# Fitting a nanobody to the strands of a UrcA family protein

The surface covered by this nanobody was made mostly of β-strands, with hydrophobic side chains lying among polar and charged ones. It belonged to a UrcA family protein from Actinomycetes. The structures and the effects on binding were all computed, not measured, and may be mistaken.

Target sequence: MHIRHALSRFGRIGLTVGAAAVLATGLATNAQAATGTIRYFDVNQAEFRIVDPPDNVCLALQVRADLIANETNRRMTIYLGTTCATRVTTIGPGEARSHIGGPQSVRITG

Starting nanobody: QVQLQESGGGLVQAGGSLRLSCTASGRTSNIFAMGWFRQAPGKEREFVATVLLIKGTTDYADSVKGRFTISRDNAKNTVYLQMNSLKPEDTAVYYCAASRRIDLRTAEEANYWGQGTQVTVSS

In silico complex, binder last:
């Protein structure tokens, strides 16, 4: 299967000594990103957003979510804790969930 | 799995007021937006007003701003549309809608619909 966005071959990151080491560290190589926004709200109804989230990356939320909405074009799996270890549910584009145990990480999964 | 029941429609003179109600029943735990759309004879269904569950944020079509107010009673799973300063062009079937999304401004965003209630504003 071809990756639509090949892992970027960054030969240069800045002018720092050890440019080859930055190849190893400058590999913000682009996973495919979803289009749209993950919106989530804590118990005080403060809103937090992740815009154009990368695909298949565990994303830690800044707070435990009381409400979380998938306003992206991809499916999103929601987890307890910050490490995507304890799965709660998967929601599709445009869907939201609340009062599901205070999840704190997500992954765009399709 | 969610049923919407509208009430409050009727006939009213221009300049008058009506209050519509919509009560949601069934599996409502995943409903995060409710609102109203309307359809006049020969026209497409159009957005009127929405209230979002979080923060109670409201939004309105330009044609009704300042005249209509949407509100929600969370304890009763009910939304209300207070319609003041009614005009003949407000004549339409009004539909309650509910969504599993936190935005509800287009018909495509609605997951559930009421059967509609007629509002007729006479000159």
């Amino acid at each position: 299967m071809h990756i639509r966005h090949a892992l970027s071959r960054f030969g240069r990151i800045g002018l720092t000594v050890g440019a080859a080491a930055v190849l190893a560290t400058g590999l913000a190589t682009n996973a495919q990103a979803a289009t749209g926004t993950i919106r989530y709200f804590d118990v005080n109804q403060a809103e937090f957003r992740i815009v154009d989230p990368p695909d298949n990356v565990c994303l830690a939320l800044q707070v435990r979510a009381d409400l979380i909405a998938n306003e992206t074009n991809r499916r999103m799996t929601i987890y307890l804790g910050t490490t995507c270890a304890t799965r709660v549910t998967t929601i599709g584009p445009g869907e939201a969930r609340s009062h599901i145990g205070g999840p704190q990480s997500v992954r765009i999964t399709g | 799995q969610v049923q919407l029941q509208e009430s409050g429609g009727g006939l009213v003179q221009a300049g008058g007021s009506l209050r519509l109600s919509c009560t949601a029943s069934g599996r409502t735990s995943n409903i995060f937006a409710m609102g109203w759309f309307r359809q006049a004879p020969g026209k497409e269904r159009e957005f009127v007003a929405t209230v979002l569950l979080i923060k109670g944020t409201t939004d309105y079509a330009d044609s009704v701003k300042g005249r209509f107010t949407i509100s929600r009673d969370n304890a009763k799973n009910t939304v209300y549309l207070q319609m003041n300063s009614l005009k003949p062009e407000d004549t339409a079937v009004y539909y309650c809608a509910a969504s599993r999304r936190i935005d509800l401004r287009t018909a495509e965003e609605a997951n559930y619909w009421g059967q509609g209630t007629q509002v007729t504003v006479s000159s």

Numbering runs sequentially along each chain, with no antibody scheme applied. In the starting model, F32 of the binder's CDR1 loop lay against target L67, A96, R97 and S98. In CDR2, I54 met target F41, Q45 and L67, while K55 hydrogen-bonded to Q45. In CDR3, R101 rested on target G94, I102 sat against R39, F41, L67 and A69, and D103 formed a salt bridge with R39. Each substitution was made in the best design so far, the parent, and compared with it.

## Trial 1: F32W

For this binder, F32W was predicted to hinder binding. The phenylalanine had covered target L67 and the strand from A96 to S98, but with tryptophan the nanobody could not be placed reliably. The larger indole may have fitted that patch poorly, although there were no trustworthy new contacts to confirm it.

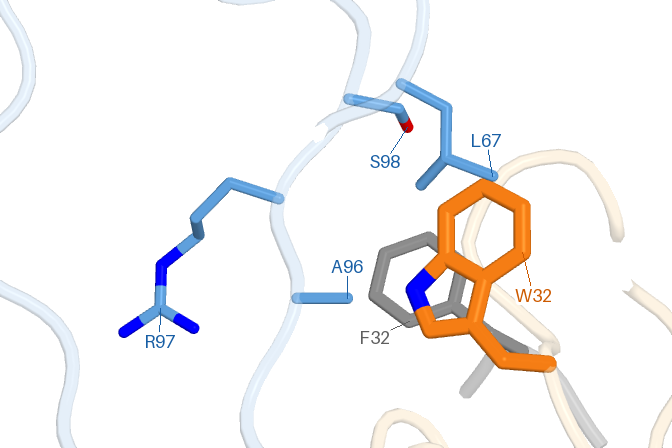
F32W, with the old side chain in gray, the new one in orange and target L67, A96, R97 and S98 in blue. In every panel, a dashed line is a polar contact in that particular model; a bond that most other predictions lack is treated as absent in the text.

## Trial 2: I102L

The binder with I102L was a weaker predicted hit than the parent. Isoleucine had nestled among target R39, F41, L67 and A69, whereas the leucine variant had no convincing binding mode. Leucine has the same volume but branches one carbon farther from the backbone, which suggested that shape mattered at this CDR3 position.

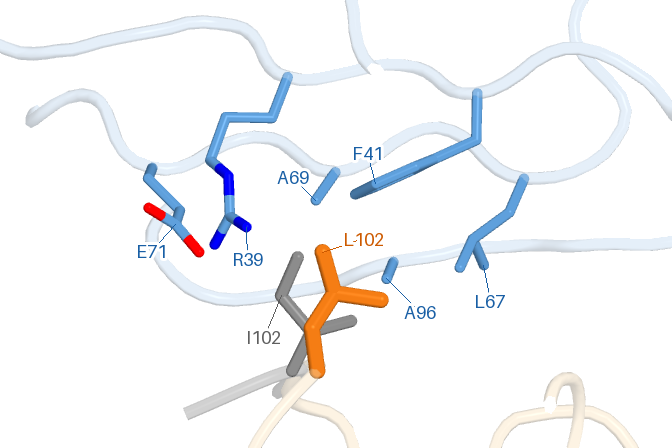
I102L beside target R39, F41, L67, A69, E71 and A96.

## Trial 3: I54Y

The I54Y form of the binder was predicted to grip the target more tightly. Tyrosine preserved the isoleucine's contacts with target F41, Q45 and L67. It added hydrogen bonds to D66 and the backbone of D42, and its own backbone bonded to Q45. A ring tipped with a hydroxyl probably suited this boundary between hydrophobic and polar surface. The variant became the parent.

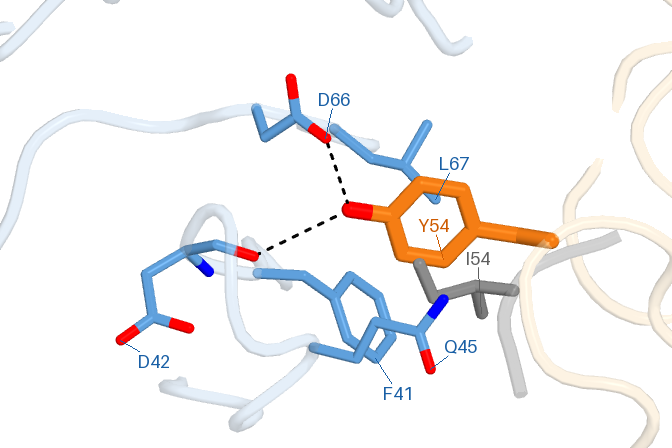
I54Y among target F41, D42, Q45, D66 and L67.

## Trial 4: D103S

Variant D103S behaved in the model as a binder about equivalent to the parent. The CDR3 aspartate had paired with target R39 but also lay near the negative charge of E71, and serine only grazed E71. Losing an attraction and a repulsion together may have evened out, or the salt bridge may have been worth little. The parent kept D103.

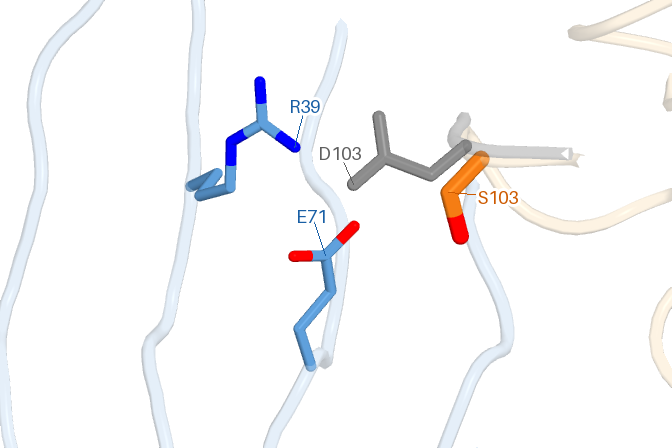
D103S with target R39 and E71.

## Trial 5: T28D

The computed verdict on T28D was a gain. Neither threonine nor aspartate made a persistent contact with the target from this CDR1 position, so the contacts did not explain the result. An effect on loop conformation or overall charge was possible. The substitution was carried forward, making the parent T28D+I54Y.

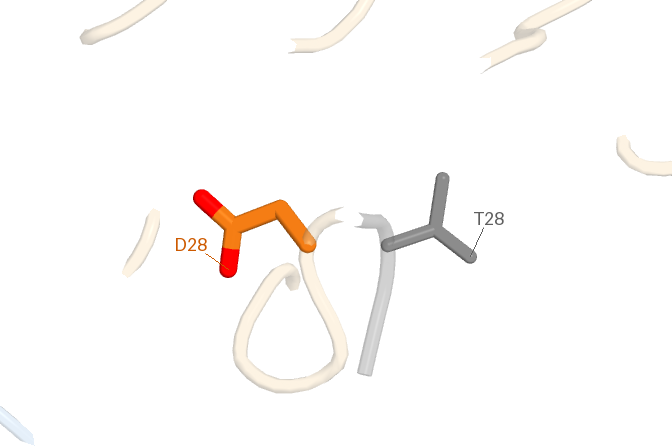
T28D, with no target residue close enough to be drawn.

## Trial 6: I102V

I102V greatly weakened predicted binding. In this parent, isoleucine lay against target R39, F41, A69 and E71, and with valine the complex had no dependable arrangement. Valine retains the β-branch but is one carbon shorter. Branching alone was therefore not enough, and the site seemed to need isoleucine's reach as well.

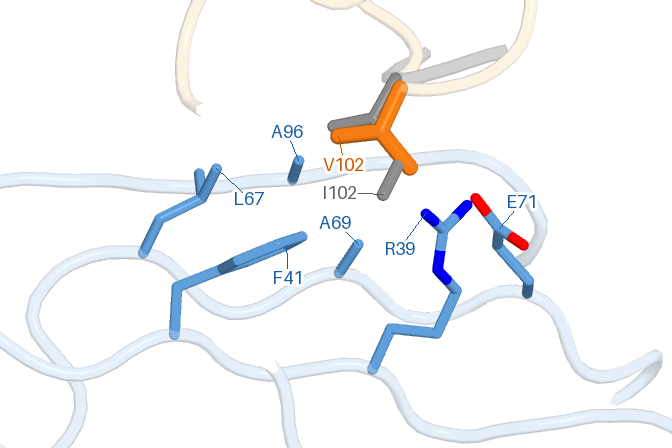
I102V near target R39, F41, L67, A69, E71 and A96.

## Trial 7: I102W

For this binder, I102W was expected to hinder binding severely. The packing against target R39, F41, A69 and E71 gave way to a model too uncertain to interpret. With a smaller, a differently branched and now a much larger hydrophobic residue all faring worse, the likeliest reading was a site closely matched to isoleucine.

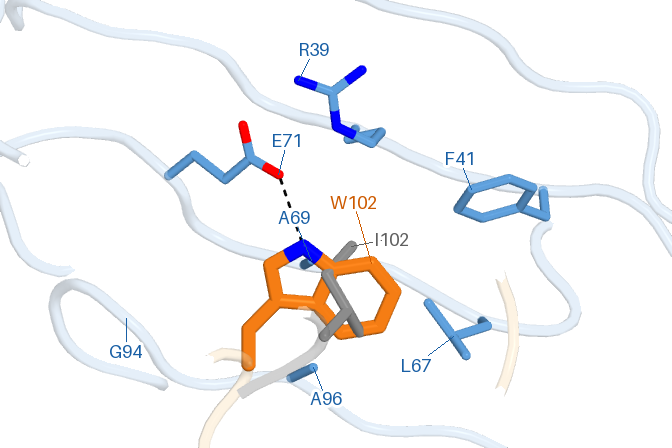
I102W alongside target R39, F41, L67, A69, E71, G94 and A96.

## Trial 8: F32H

The binder with F32H was modelled as a far weaker hit than the parent. Histidine still lay on target L67 and A96 and even hydrogen-bonded to the A96 backbone, but it lost the phenylalanine's contacts with R97 and S98. The new bond apparently could not make up for a smaller, more polar ring that covered less of the strand and cost more to withdraw from water.

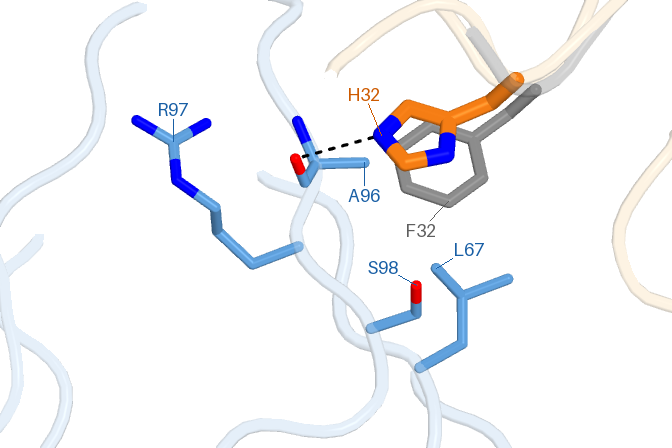
F32H against target L67, A96, R97 and S98.

## Trial 9: N30D

The N30D form was predicted to hold the target less tightly. This CDR1 asparagine had only brushed target A96 and R97, and aspartate kept just a glancing contact with R97. No salt bridge formed despite the neighbouring arginine. Such marginal contacts offered little explanation for the loss, and N30 stayed.

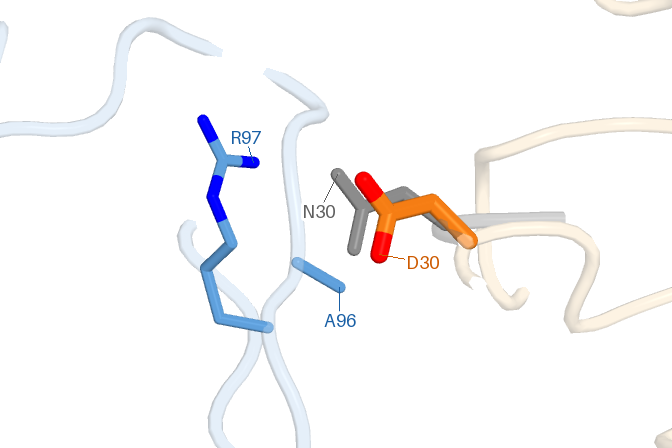
N30D next to target A96 and R97.

## Trial 10: R101A

Variant R101A behaved as a badly compromised binder in the prediction. Alanine still rested on target G94, as arginine had, but the salt bridge between binder D103 and target R39 disappeared. That alone was unlikely to explain so large a drop, since D103S had given up the same bridge at no evident cost. The arginine may have helped position CDR3, or supplied a favorable charge near acidic target residues.

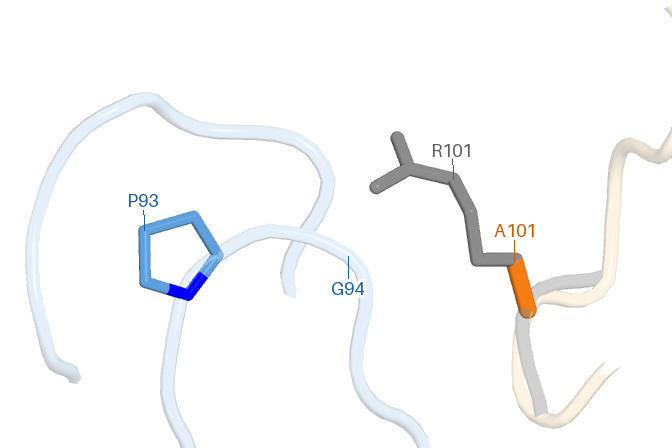
R101A with target P93 and G94.

## Trial 11: R101D

For R101D, the computed verdict was a heavy loss. Arginine had lain over target G94, but the aspartate variant could not be positioned with any assurance. A long, positive side chain had become short and negative, and either change could have done harm. As with alanine, simply losing the arginine may have been enough.

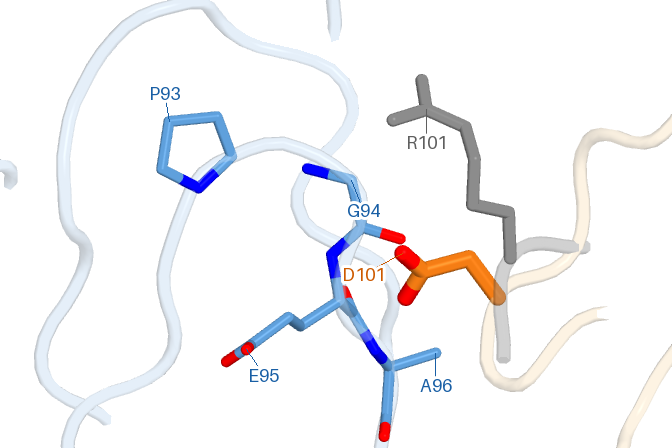
R101D laid onto the earlier design's pose, with target P93, G94, E95 and A96.

## Trial 12: L52F

L52F greatly improved predicted binding. Leucine at this CDR2 position had made no lasting contact with the target, whereas phenylalanine reached F41 and L67. Binder K55 also gained packing against target Q45. The ring probably filled unused space beside binder Y54, burying more of the same hydrophobic patch. The parent became T28D+L52F+I54Y.

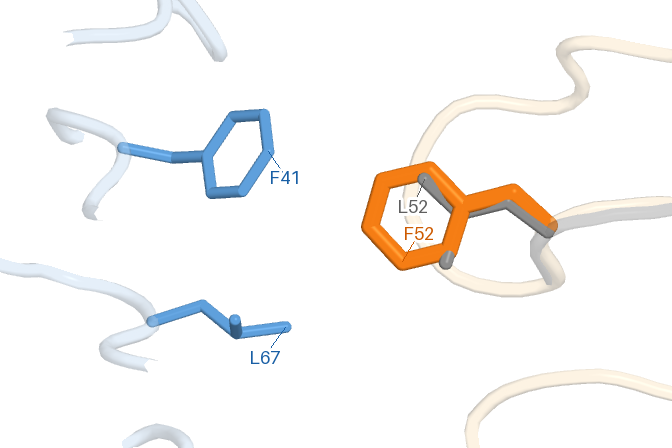
L52F beside target F41 and L67.

## Trial 13: R101L

In this binder, R101L was predicted to hinder binding sharply. The new parent's arginine formed a salt bridge with target E71 as well as resting on G94, and leucine kept only the G94 contact. Hydrophobic bulk was evidently no replacement. Taken with alanine and aspartate, this pointed to a need for a long, positive side chain, although the arginine had mattered even before the E71 bridge appeared.

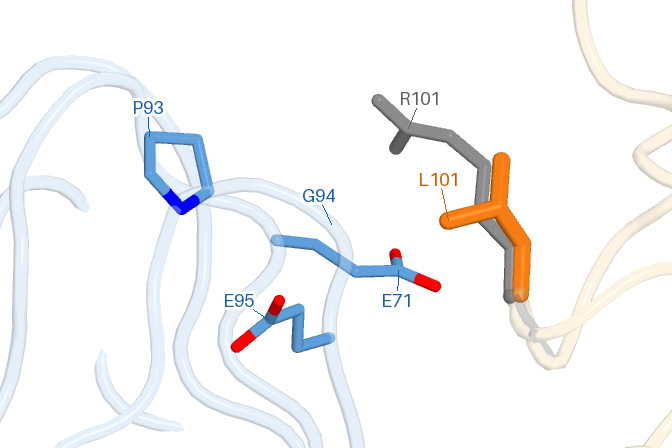
R101L near target E71, P93, G94 and E95.

## Trial 14: Y54N

The binder with Y54N was a much weaker predicted hit than the parent. Tyrosine had pressed against target F41, Q45, D66 and L67 while hydrogen-bonding to D42, Q45 and D66. Asparagine merely skimmed Q45 and L67, and neighbouring binder K55 lost its bond to the Q45 backbone. A polar group seemed of little use without the ring to provide packing and carry it to its partners.

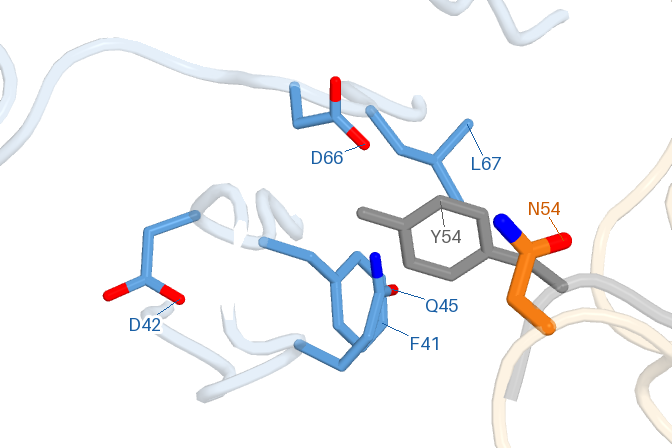
Y54N among target F41, D42, Q45, D66 and L67.

## Trial 15: D103E

The D103E form was expected to grip the target about as tightly as the parent. Glutamate made the same salt bridge with target R39, the flexible side chains presumably absorbing the extra methylene. Together with the serine result, this marked position 103 as tolerant. The substitution was not carried forward.

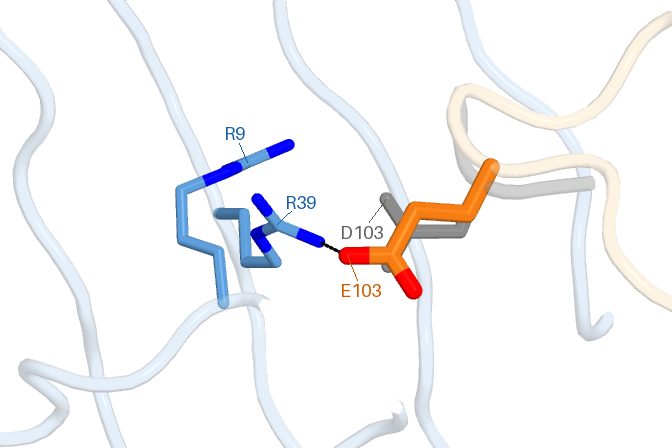
D103E with target R9 and R39.

## Trial 16: Y54G

Variant Y54G behaved in the model as a severely compromised binder. The tyrosine's packing and hydrogen bonds dwindled to a faint contact with target Q45, and binder K55 again lost its bond to that residue's backbone. Glycine may also have loosened the loop, but the resemblance to Y54N suggested that the missing tyrosine was the main cause.

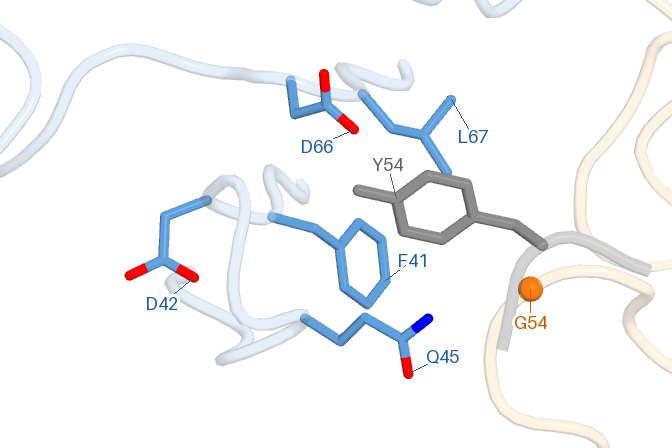
Y54G alongside target F41, D42, Q45, D66 and L67.

## Trial 17: F32L

The predicted verdict on F32L was a large loss. Leucine held on to target L67 and A96 but, like histidine, gave up R97 and S98. Since a nonpolar and a polar replacement fell short in the same way, coverage of the strand probably mattered more than hydrophobicity alone. The earlier tryptophan result suggested an upper limit on size too.

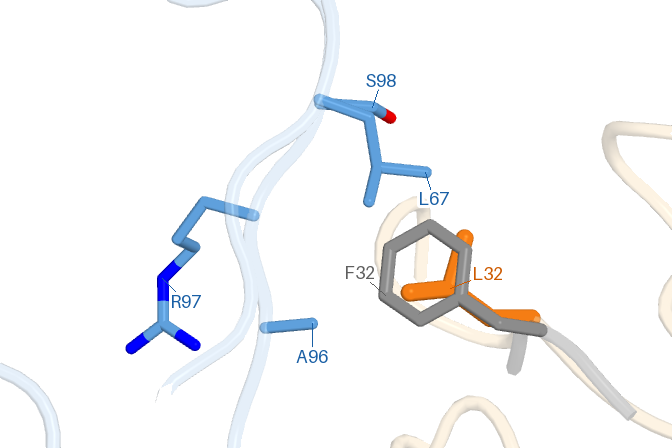
F32L against target L67, A96, R97 and S98.

## Trial 18: Y54R

Y54R weakened predicted binding by a wide margin. Arginine lay against target Q45 and L67, hydrogen-bonded to Q45 and formed a salt bridge with D66, but the tyrosine's packing on F41 and bond to the D42 backbone were gone. Elsewhere, binder N30 gained hydrogen bonds to target S98, and binder R101 bonded to the backbone of target G94. These polar additions apparently could not replace an aromatic ring seated on F41.

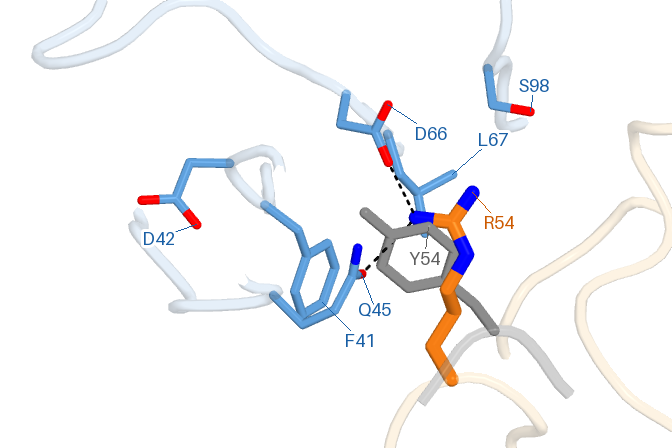
Y54R with target F41, D42, Q45, D66, L67 and S98.

## The final design and what the target wants

The best design was T28D+L52F+I54Y. It was predicted to bind far better than the starting nanobody, and its interface was modelled with confidence.

Final sequence: QVQLQESGGGLVQAGGSLRLSCTASGRDSNIFAMGWFRQAPGKEREFVATVFLYKGTTDYADSVKGRFTISRDNAKNTVYLQMNSLKPEDTAVYYCAASRRIDLRTAEEANYWGQGTQVTVSS

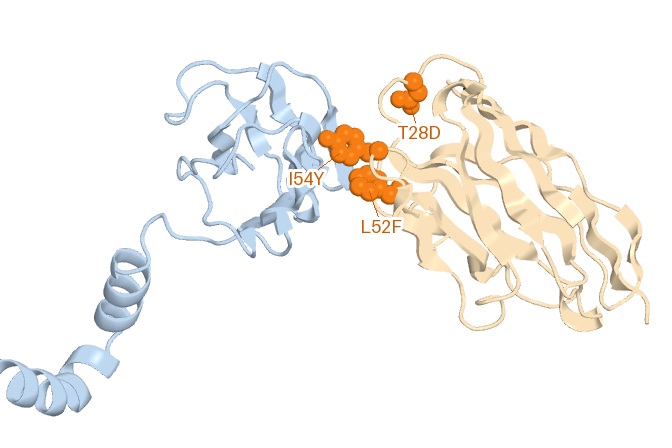
The whole final complex, with the target in pale blue, the binder in pale orange and the side chains changed by T28D+L52F+I54Y as orange spheres.

The predictions favored aromatic cover over target F41 and L67, supplied by binder F52 and Y54. Tyrosine at 54 also reached target D42, Q45 and D66 through hydrogen bonds, while binder K55 leaned on F41 and Q45 and bonded to the Q45 backbone. Around this core, shape appeared decisive. Of the residues tried, phenylalanine best suited binder position 32, spanning target L67 and A96 to S98, and isoleucine best suited position 102, against target R39, F41 and A69.

Among the binder's charged positions, the models favored arginine at 101, beside target E71 and G94, and aspartate at 28, for reasons the contacts did not reveal. Position 103 accepted aspartate, glutamate or serine. The predictions argued against resizing or reshaping F32 and I102, replacing R101, putting aspartate at 30, or giving up the ring of Y54, even in exchange for a salt bridge.